# Fitting an antibody to the strands and loops of a thioesterase

A surface of β-strands and loops that mixes glutamates, threonines and nonpolar side chains poses a chemical problem: a binder must cover the greasy parts without stranding polar groups away from water or a hydrogen-bond partner. Here that surface belonged to a thioesterase superfamily protein from Candidatus Jorgensenbacteria, and the binder was an antibody Fv. All structures and binding effects were computed rather than measured, and may be mistaken.

Target: MKVVVDGSDIDEYCHKNYKAYPRLFEPAQDAFMNERGIGFAAIEQLFGLRSPVKLMEVAYHQELREGDEVEITTEVSVGNTSITYYQAATKDGVVAAEMKLVVVLTTSEGPARIPDEIRAKLK

Starting Fv: VH: QVQLVQSGAEVKKPGASVKVSCKASGYFFLLRQLHWVRQAPGQRLEWMGWIFPHLDVTRYSQKFQDRVTITRDTSTTTAYMELSSLRSEDTAVYYCALDRLVFLEEYVAIWGQGTMVTVSS VL: DIVMTQSPDSLAVSLGERATINCKSSQSLFNSLTGKNELAWYQQKPGQPPNLLIYWASTRASGVPDRFSGSGSGTDFTLTISSLQAEDVAVYYCHQFLSNSLTFGGGTKVEIK

Here is the predicted structure of the unmutated complex.
């Protein structure tokens, strides 16, 4: 998924702001899940589950500047109650940043086992 | 556990081509650049190029760009390096490697076992 | 391209004594985003692939003995073996991973005197 670095994400030294990197990856997470019919809204409506973030880790390797076109590659793994996103942001094939995001599916009673239907669509 | 397993040794004549395979496992193949590096006997390690498997994007060292082709098969998580117009100085051990791609605070440096390519008449 | 220059080309050291290997890069290896010098040291024994010793100039890889240490910053780096053991006979390479292409030093062969 291509993403263009937004001017609102640039600090006074013309570098990508640290806090803007989660926003760089988020559209690709949504696209990955929506393509499989298990977007956030579908998970909540069909299964009554919420998807809070448990852990977010970001690694920076190269500077990104306003107007840079980056490609976001997304892979997903499935645990018992968690979905983990692994993502790379590349500029001209060179990895500029990586992200790991752990999401836990929950009910009001705590973490819930991921339904087999969701599990099947992530294969 | 991340593994890179390479195809077996090859003997070639000058002018031929060689294609070395590298089967990757234990990590997300699409998310990481995979490098090819060679080492002639008694010589320094020499970078040949890399591939980013998701986008099928490659970059070659200037020395090899006219003779090397790096490809991959995403369904088998296998990368390939093909070197054409072989010469005797291409006799070397050829390695695939994962390098510099760290997942956060952890440096990953994984090398294949190497593939000896011998070019002789 | 970043040029890596190692010295010496070979080094003979008595068992238990200190071995010192130097590596110089043609430009700084400091990455302001990571706050690290993106230099690694490899050990290579005959017939084997390189084995990682040190990364980020001074961080010892898992399982590497305490006698191996790395130091330096910017363009000048040093690998030190504080007390040479017989199993340390190998070729040692410095390697930069700051750029898109990988470059290696010419290697330093360490032998027992």
């Amino acid at each position: 998924m291509k993403v263009v670095v937004d001017g609102s994400d640039i600090d006074e030294y013309c570098h990508k702001n640290y806090k803007a990197y989660p926003r760089l990856f988020e559209p690709a997470q949504d696209a990955f899940m929506n393509e499989r019919g298990i977007g956030f809204a579908a998970i909540e409506q069909l299964f009554g589950l919420r998807s809070p973030v448990k852990l977010m880790e970001v690694a920076y390797h190269q500077e990104l500047r306003e107007g840079d076109e980056v490609e976001i590659t997304t892979e997903v793994s499935v645990g018992n109650t968690s979905i983990t996103y692994y993502q790379a942001a590349t500029k001209d094939g060179v990895v500029a940043a990586e992200m790991k995001l752990v999401v836990v599916l929950t009910t009001s009673e705590g973490p819930a086992r991921i339904p087999d239907e969701i599990r099947a669509k992530l294969k | 556990q991340v593994q890179l397993v390479q195809s077996g040794a090859e003997v070639k004549k000058p002018g031929a081509s060689v294609k070395v395979s590298c089967k990757a496992s234990g990590y997300f193949f699409l998310l990481r650049q995979l490098h090819w590096v060679r080492q002639a006997p008694g010589q320094r390690l020499e970078w040949m190029g890399w591939i980013f498997p998701h986008l099928d994007v490659t970059r070659y060292s200037q020395k090899f760009q006219d003779r090397v082709t790096i490809t991959r098969d995403t369904s088998t998580t296998t990368a390939y390096m093909e070197l054409s117009s072989l010469r005797s100085e291409d006799t070397a051990v050829y390695y695939c490697a994962l390098d510099r791609l760290v997942f956060l605070e952890e440096y990953v440096a994984i090398w294949g076992q190497g593939t000896m390519v011998t070019v002789s008449s | 391209d970043i040029v890596m220059t190692q010295s010496p080309d070979s080094l003979a050291v008595s068992l238990g004594e200190r071995a010192t290997i130097n590596c110089k890069s043609s430009q700084s290896l400091f990455n302001s985003l990571t706050g690290k010098n993106e230099l690694a040291w490899y050990q290579q024994k005959p017939g084997q692939p390189p084995n990682l010793l040190i990364y980020w100039a001074s961080t010892r890889a898992s399982g590497v003995p305490d006698r191996f240490s790395g130091s330096g910053s910017g363009t000048d780096f040093t690998l030190t073996i504080s007390s040479l053991q017989a199993e340390d006979v190998a070729v040692y390479y410095c390697h930069q991973f700051l750029s898109n292409s990988l470059t290696f030093g010419g290697g330093t062969k360490v032998e027992i005197k």

H: and L: mark the antibody's heavy and light chains, each numbered sequentially; unprefixed residues belong to the target. Each mutant was built on and compared with the reference, the best design so far.

## 1. H:Trp50→Thr + L:Thr34→Val

H:Trp50, in CDR-H2, lay against Gly93 and Val94, while L:Thr34, in CDR-L1, grazed Tyr60. The mutant badly underperformed the starting design in silico and could not be placed reliably on the target. Threonine probably could not replace the broad indole surface, although the light-chain change may have contributed.

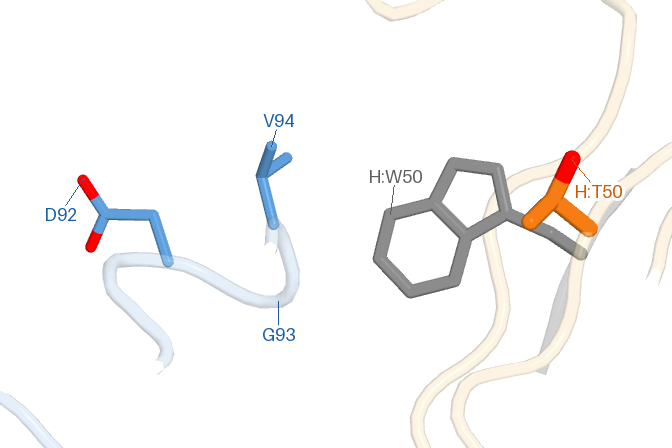
H:Trp50→Thr near Asp92, Gly93 and Val94, with the old side chain gray, the new one orange and target residues blue. These views use one predicted model apiece and draw its polar contacts as dashes; the description keeps to bonds found in a majority of the models.

## 2. L:Leu33→Val + L:Thr34→Asn

L:Leu33 rested on Tyr60, Gln62 and Glu63, beside the lightly engaged L:Thr34. This pair was expected to enhance affinity and became the reference. Valine kept those partners and added His61, asparagine brushed Tyr60 and His61, and H:Gln33 gained a hydrogen bond to the Gly93 backbone. The shorter valine may have let CDR-L1 settle closer, but neither mutation was tested alone.

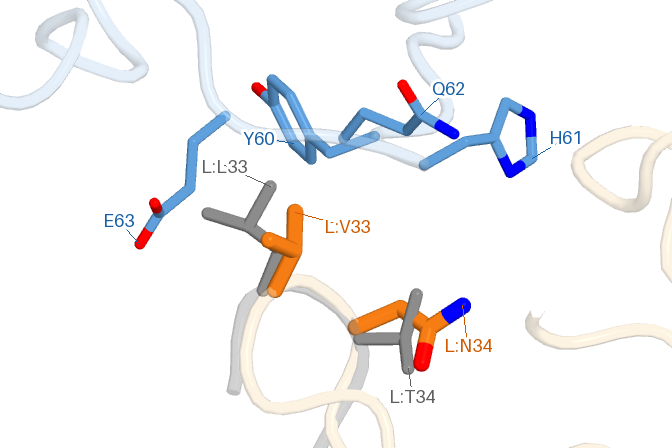
L:Leu33→Val + L:Thr34→Asn beside Tyr60, His61, Gln62 and Glu63.

## 3. H:Leu30→Ser + H:Leu101→His

Both leucines were peripheral: H:Leu30 in CDR-H1 skimmed Thr73 and Glu75, and H:Leu101 in CDR-H3 skimmed His61 and Glu98. The mutant was expected to be a weaker binder. Serine remained peripheral, histidine found no lasting partner, and the hydrogen bonds from H:Gln33 to Gly93 and H:His54 to Thr73 disappeared. The leucines may have helped position their neighbours.

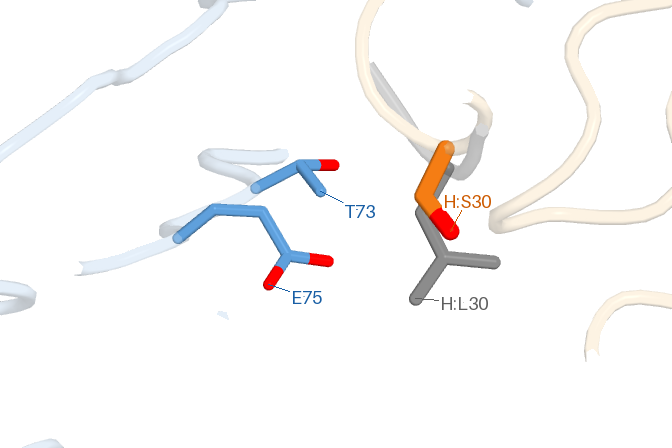
H:Leu30→Ser near Thr73 and Glu75.

## 4. H:Leu31→Val + H:Phe103→Leu

H:Leu31 spanned Thr73, Glu75, Tyr86 and Gln87, while H:Phe103 covered Glu98, Met99 and Lys100. Shrinking both was expected to reduce affinity. Valine reached only Thr73 and Glu75, and the new leucine moved to Tyr86. Both remained hydrophobic, suggesting that reach across the strands mattered too.

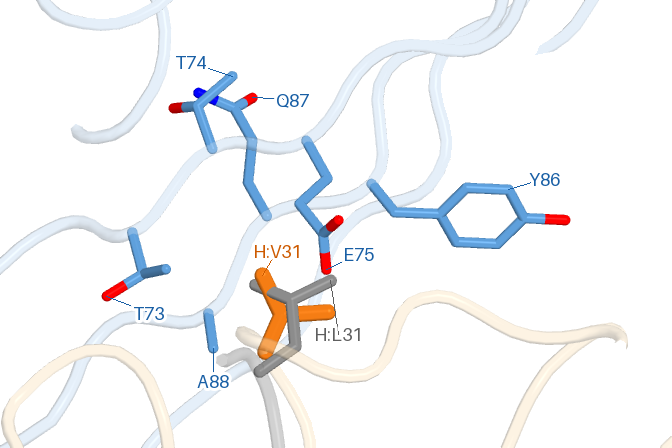
H:Leu31→Val among Thr73, Glu75, Tyr86 and Gln87.

## 5. H:Phe52→Thr + H:Phe103→Gln

The H:Phe52 ring sat on Thr90, Gly93 and Val95, and H:Phe103 on Glu98 through Lys100. In silico, the polar replacements underperformed. Threonine hydrogen-bonded to the Gly93 backbone, but glutamine disengaged and H:His54 lost its bond to Thr73. New polar contacts apparently did not repay the lost aromatic packing.

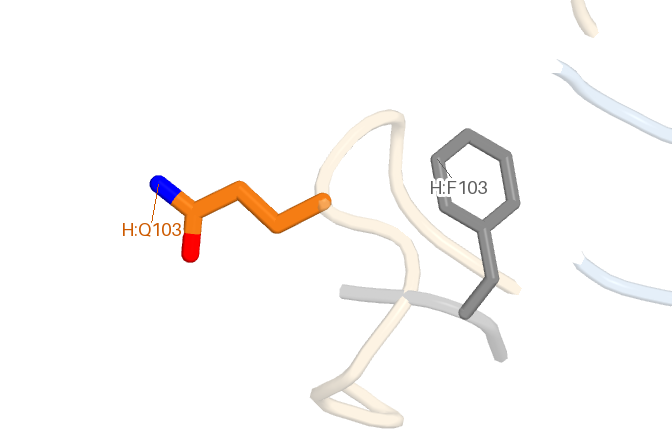
H:Phe103→Gln, with the old binder laid onto the new pose and no target residue close enough to draw.

## 6. H:Val102→Ala + L:Asn100→Asp

H:Val102 scarcely reached Glu98, and L:Asn100, in CDR-L3, leaned on Val94. Expected affinity was essentially unchanged, so the reference stayed. Alanine lost the faint contact, while aspartate, similar in shape to asparagine, still met Val94. Neither the valine's bulk nor the amide seemed essential.

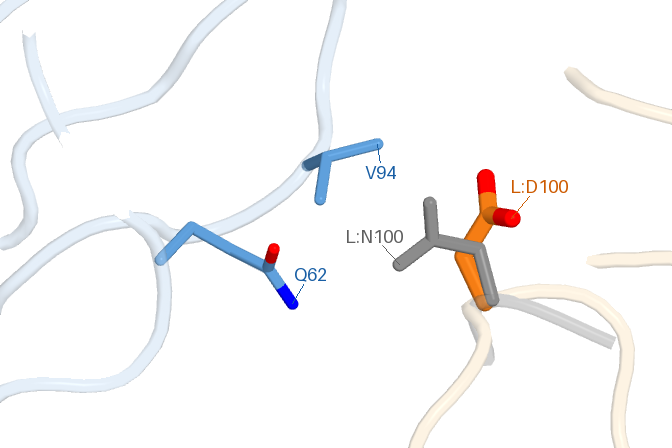
L:Asn100→Asp near Gln62 and Val94.

## 7. H:Gln33→Ser + L:Asn34→Leu

H:Gln33 hydrogen-bonded to the Gly93 backbone, and L:Asn34 lay at the fringe of Tyr60 and His61. A much weaker binder was expected, and no dependable pose emerged. Serine may have been too short for the bond, but the starting design also lacked it, so a poorly accommodated leucine was another possibility.

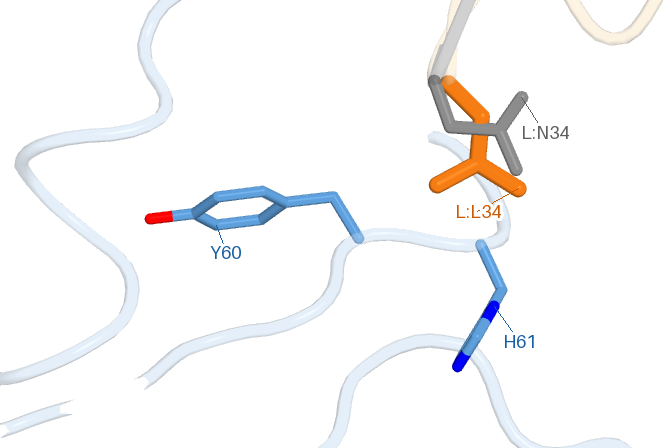
L:Asn34→Leu beside Tyr60 and His61.

## 8. H:Phe28→His + H:Phe52→Tyr + H:Leu55→Ser + L:Phe97→Tyr

H:Phe28 touched Glu75 and Tyr86; H:Phe52 covered Thr90, Gly93 and Val95; H:Leu55 met Glu71; and L:Phe97 had no consistent target partner. This mutant outperformed in silico, and all four mutations entered the reference.

H:Tyr52 kept a ring on Thr90 and Gly93 while hydrogen-bonding to Thr73. H:His28 retained its partners, H:Ser55 only grazed Glu71, and L:Tyr97 stayed disengaged. Adding a hydroxyl without sacrificing the ring plausibly helped, as might placing more polar residues beside the glutamates, but the effects could not be separated.

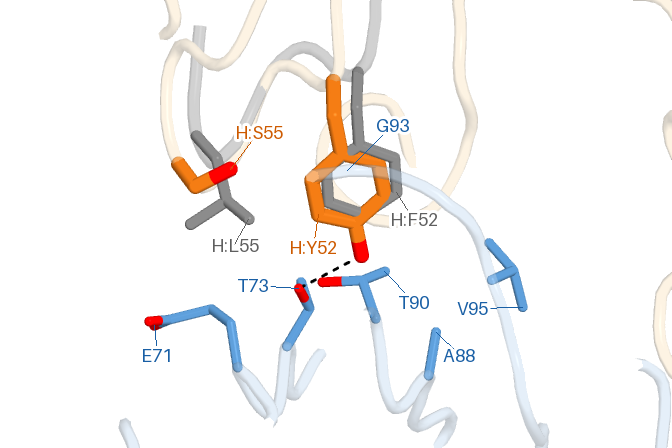
H:Phe52→Tyr + H:Leu55→Ser among Glu71, Thr73, Thr90, Gly93 and Val95.

## 9. H:Arg100→Asp + H:Val102→Thr

In CDR-H3, H:Arg100 now lay against His61 and hydrogen-bonded to it, while H:Val102 brushed Glu98. The mutations were expected to reduce affinity sharply, and the binding pose became uncertain. Since alanine had been tolerated at H:102, the likelier cause was replacing a long cation with a short anion near an acidic surface.

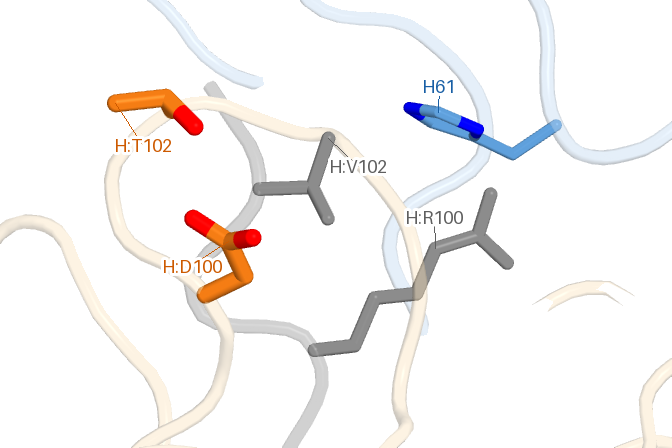
H:Arg100→Asp + H:Val102→Thr near His61, laid onto the reference pose.

## 10. H:Leu30→Phe + H:Tyr52→Glu + H:Val57→Pro + L:Asn100→Ile

H:Leu30 contacted Glu75; H:Tyr52 engaged Thr73, Thr90 and Gly93; H:Val57 met Gly93; and L:Asn100 touched Val94. The combination underperformed severely in silico, with no trustworthy pose. Exchanging the ring for a carboxylate could have been costly, and proline could have distorted CDR-H2, but no single cause was isolated.

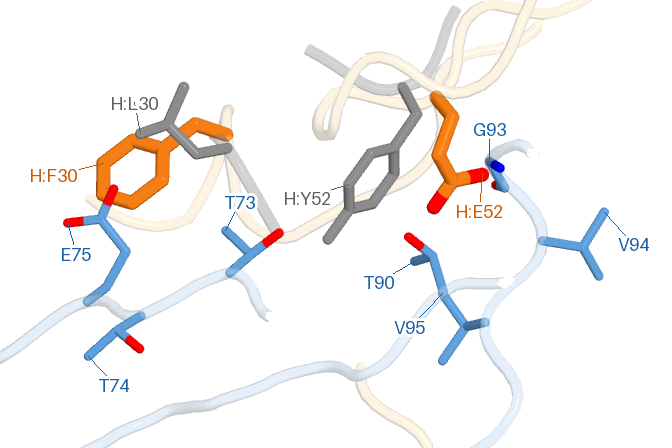
H:Tyr52→Glu + H:Leu30→Phe near Thr73, Glu75, Thr90 and Gly93, laid onto the reference pose.

## 11. H:Leu31→Met + H:Leu104→Asn

H:Leu31 nestled among Thr73, Glu75, Tyr86, Gln87 and Ala88, and H:Leu104 lay along Glu57, Val58 and Ala59. The result was expected to be a weaker binder. Methionine preserved the leucine's contacts, whereas asparagine left the strand, pointing to lost nonpolar packing at H:104 as the likelier cost.

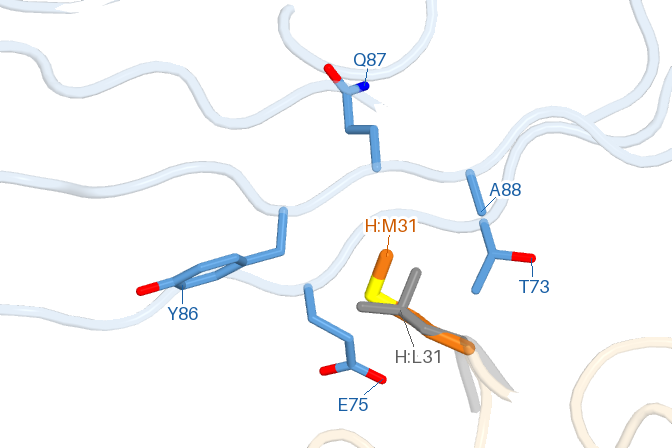
H:Leu31→Met among Thr73, Glu75, Tyr86, Gln87 and Ala88.

## 12. H:His28→Trp + H:His54→Ile

H:His28 rested on Glu75 and Tyr86, while H:His54 touched Glu71 and hydrogen-bonded to Thr73. This pair was expected to reduce affinity greatly. No credible pose was available to explain why, though bulky tryptophan or branched isoleucine might have crowded these largely polar patches.

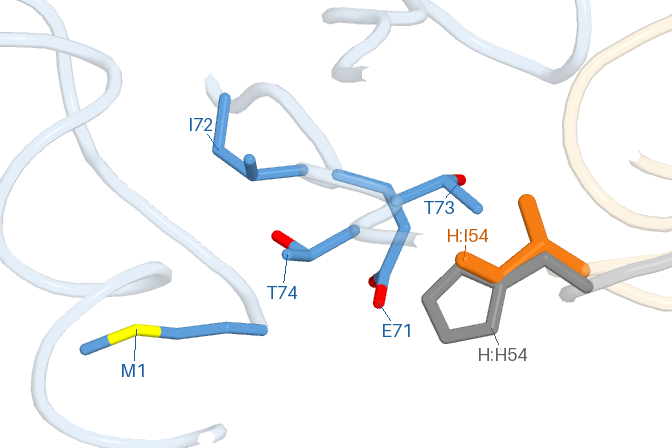
H:His54→Ile near Glu71, Ile72 and Thr73, laid onto the reference pose.

## 13. H:Gln33→Thr + H:His54→Gly

Both original residues made hydrogen bonds, H:Gln33 to the Gly93 backbone and H:His54 to Thr73. The mutant roughly matched the reference in silico and was not kept. Both bonds vanished, but H:His28 and the H:Leu30 backbone formed new ones to Glu75, possibly compensating. Losing the Gly93 bond therefore seemed insufficient to explain mutant 7.

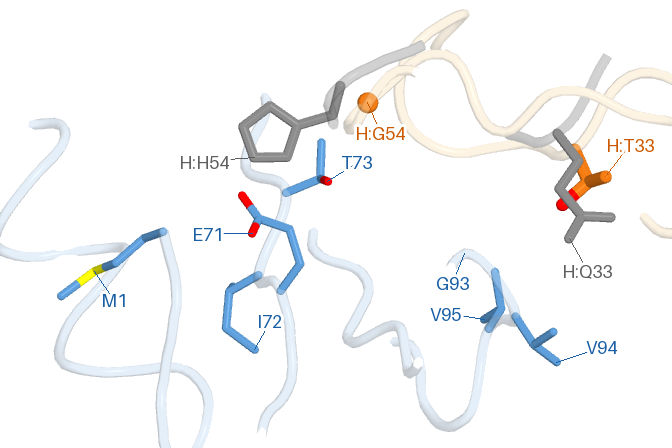
H:His54→Gly + H:Gln33→Thr near Glu71, Thr73, Gly93 and Val94.

## 14. H:Pro53→Asn + H:Leu104→Ile

H:Pro53 made no persistent target contact, while H:Leu104 lined Glu57, Val58 and Ala59. In silico, the mutant underperformed by a wide margin. Asparagine stayed off the target, isoleucine lost Ala59, and H:His54 switched its hydrogen bond from Thr73 to Glu71. These modest shifts did not explain so large a drop; proline may have been maintaining the shape of CDR-H2.

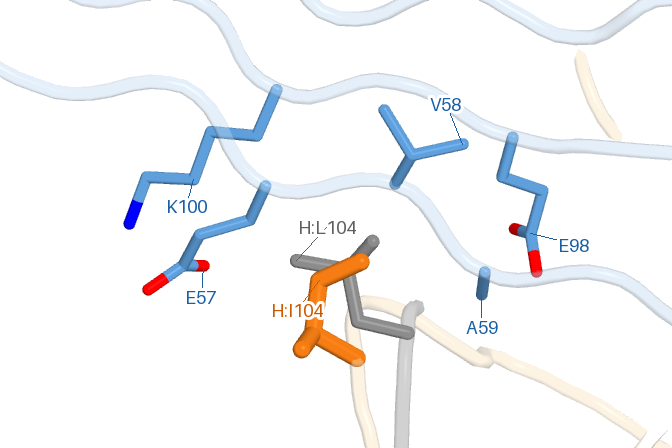
H:Leu104→Ile near Glu57, Val58, Ala59, Glu98 and Lys100.

## 15. H:His54→Gly + H:Leu104→Ile

H:His54 engaged Glu71 and Thr73, and H:Leu104 followed Glu57 through Ala59. Together, the mutations were expected to give a stronger binder, which became the reference.

Isoleucine now bridged Glu57, Glu98 and Lys100. Glycine only skimmed Thr73, while H:His28 and the H:Leu30 backbone hydrogen-bonded to Glu75, as in mutant 13. Removing the imidazole may have let CDR-H1 seat better. Neither mutation had produced a gain in its earlier pairing, suggesting that context mattered and implicating H:Pro53→Asn in mutant 14.

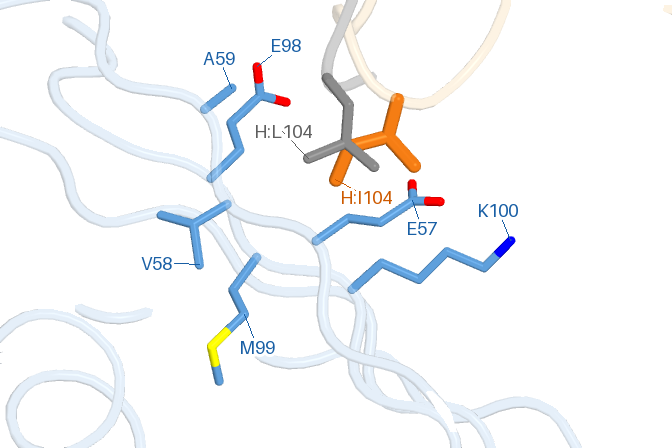
H:Leu104→Ile among Glu57, Val58, Ala59, Glu98, Met99 and Lys100.

## 16. H:Tyr52→His + H:Val57→His + H:Ile104→Asn + L:Val33→Gln

H:Tyr52 engaged Thr73, Thr90 and Gly93; H:Val57 met Asp92 and Gly93; H:Ile104 touched Glu57, Glu98 and Lys100; and L:Val33 covered Tyr60 through Glu63. The set was expected to reduce affinity. H:His57 and L:Gln33 kept their partners, but H:His52 lost Thr73 and H:Asn104 again disengaged. Those losses offered the most plausible explanation.

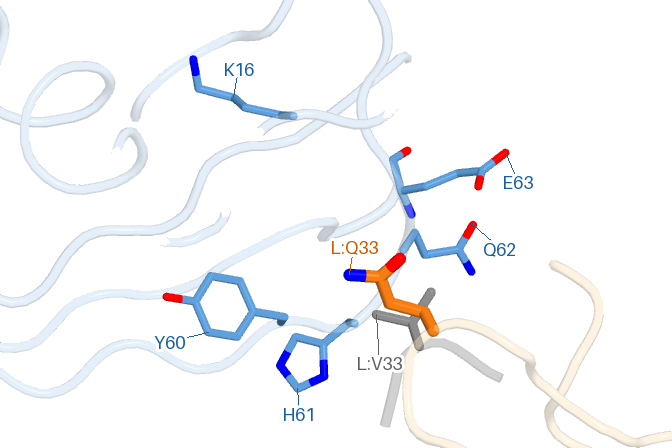
L:Val33→Gln near Lys16, Tyr60, His61, Gln62 and Glu63.

## The resulting design

Mutant 15 was the best overall and was expected to be a much stronger binder than the start, with a confidently modelled interface. It carried H:Phe28→His + H:Phe52→Tyr + H:His54→Gly + H:Leu55→Ser + H:Leu104→Ile + L:Leu33→Val + L:Thr34→Asn + L:Phe97→Tyr.

Final Fv: VH: QVQLVQSGAEVKKPGASVKVSCKASGYHFLLRQLHWVRQAPGQRLEWMGWIYPGSDVTRYSQKFQDRVTITRDTSTTTAYMELSSLRSEDTAVYYCALDRLVFIEEYVAIWGQGTMVTVSS VL: DIVMTQSPDSLAVSLGERATINCKSSQSLFNSVNGKNELAWYQQKPGQPPNLLIYWASTRASGVPDRFSGSGSGTDFTLTISSLQAEDVAVYYCHQYLSNSLTFGGGTKVEIK

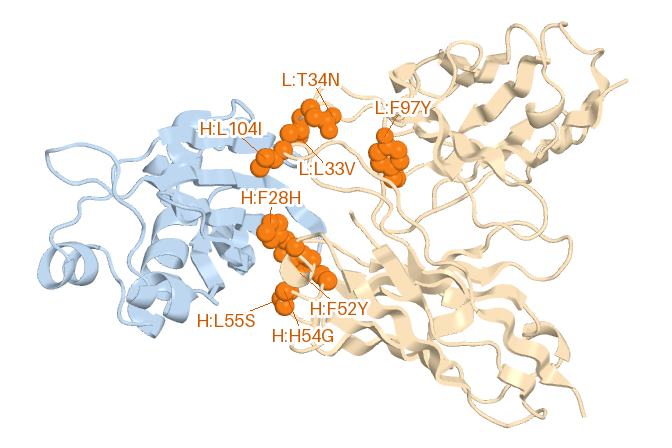
The final complex, with the target pale blue, the binder pale orange and side chains differing from the start shown as orange spheres.

## What the predictions favored

Because mutations always came in groups, these preferences remained inferences. Across the strands, the predictions favored nonpolar side chains with enough reach: H:Leu31 between Thr73 and Tyr86, and H:Phe103 and H:Ile104 around Glu57 and Glu98. Around Gly93 they favored broad rings, H:Trp50 and H:Tyr52, with the tyrosine also bonding to Thr73. Compact L:Val33 suited Tyr60 through Glu63.

Polar contacts completed the modelled interface. With glycine at H:54, H:His28 and the H:Leu30 backbone bonded to Glu75. H:Arg32 formed a salt bridge with Glu98 and L:Asn31 bonded to the His61 backbone, though neither was varied.

The predictions disfavored combinations that removed the rings at H:50 or H:52, put polar amides at H:103 or H:104, reversed the charge of H:Arg100, replaced H:Pro53, or brought tryptophan to H:28 with isoleucine at H:54. Overall, they favored preserving nonpolar coverage and loop shape while adding hydrogen bonds around them.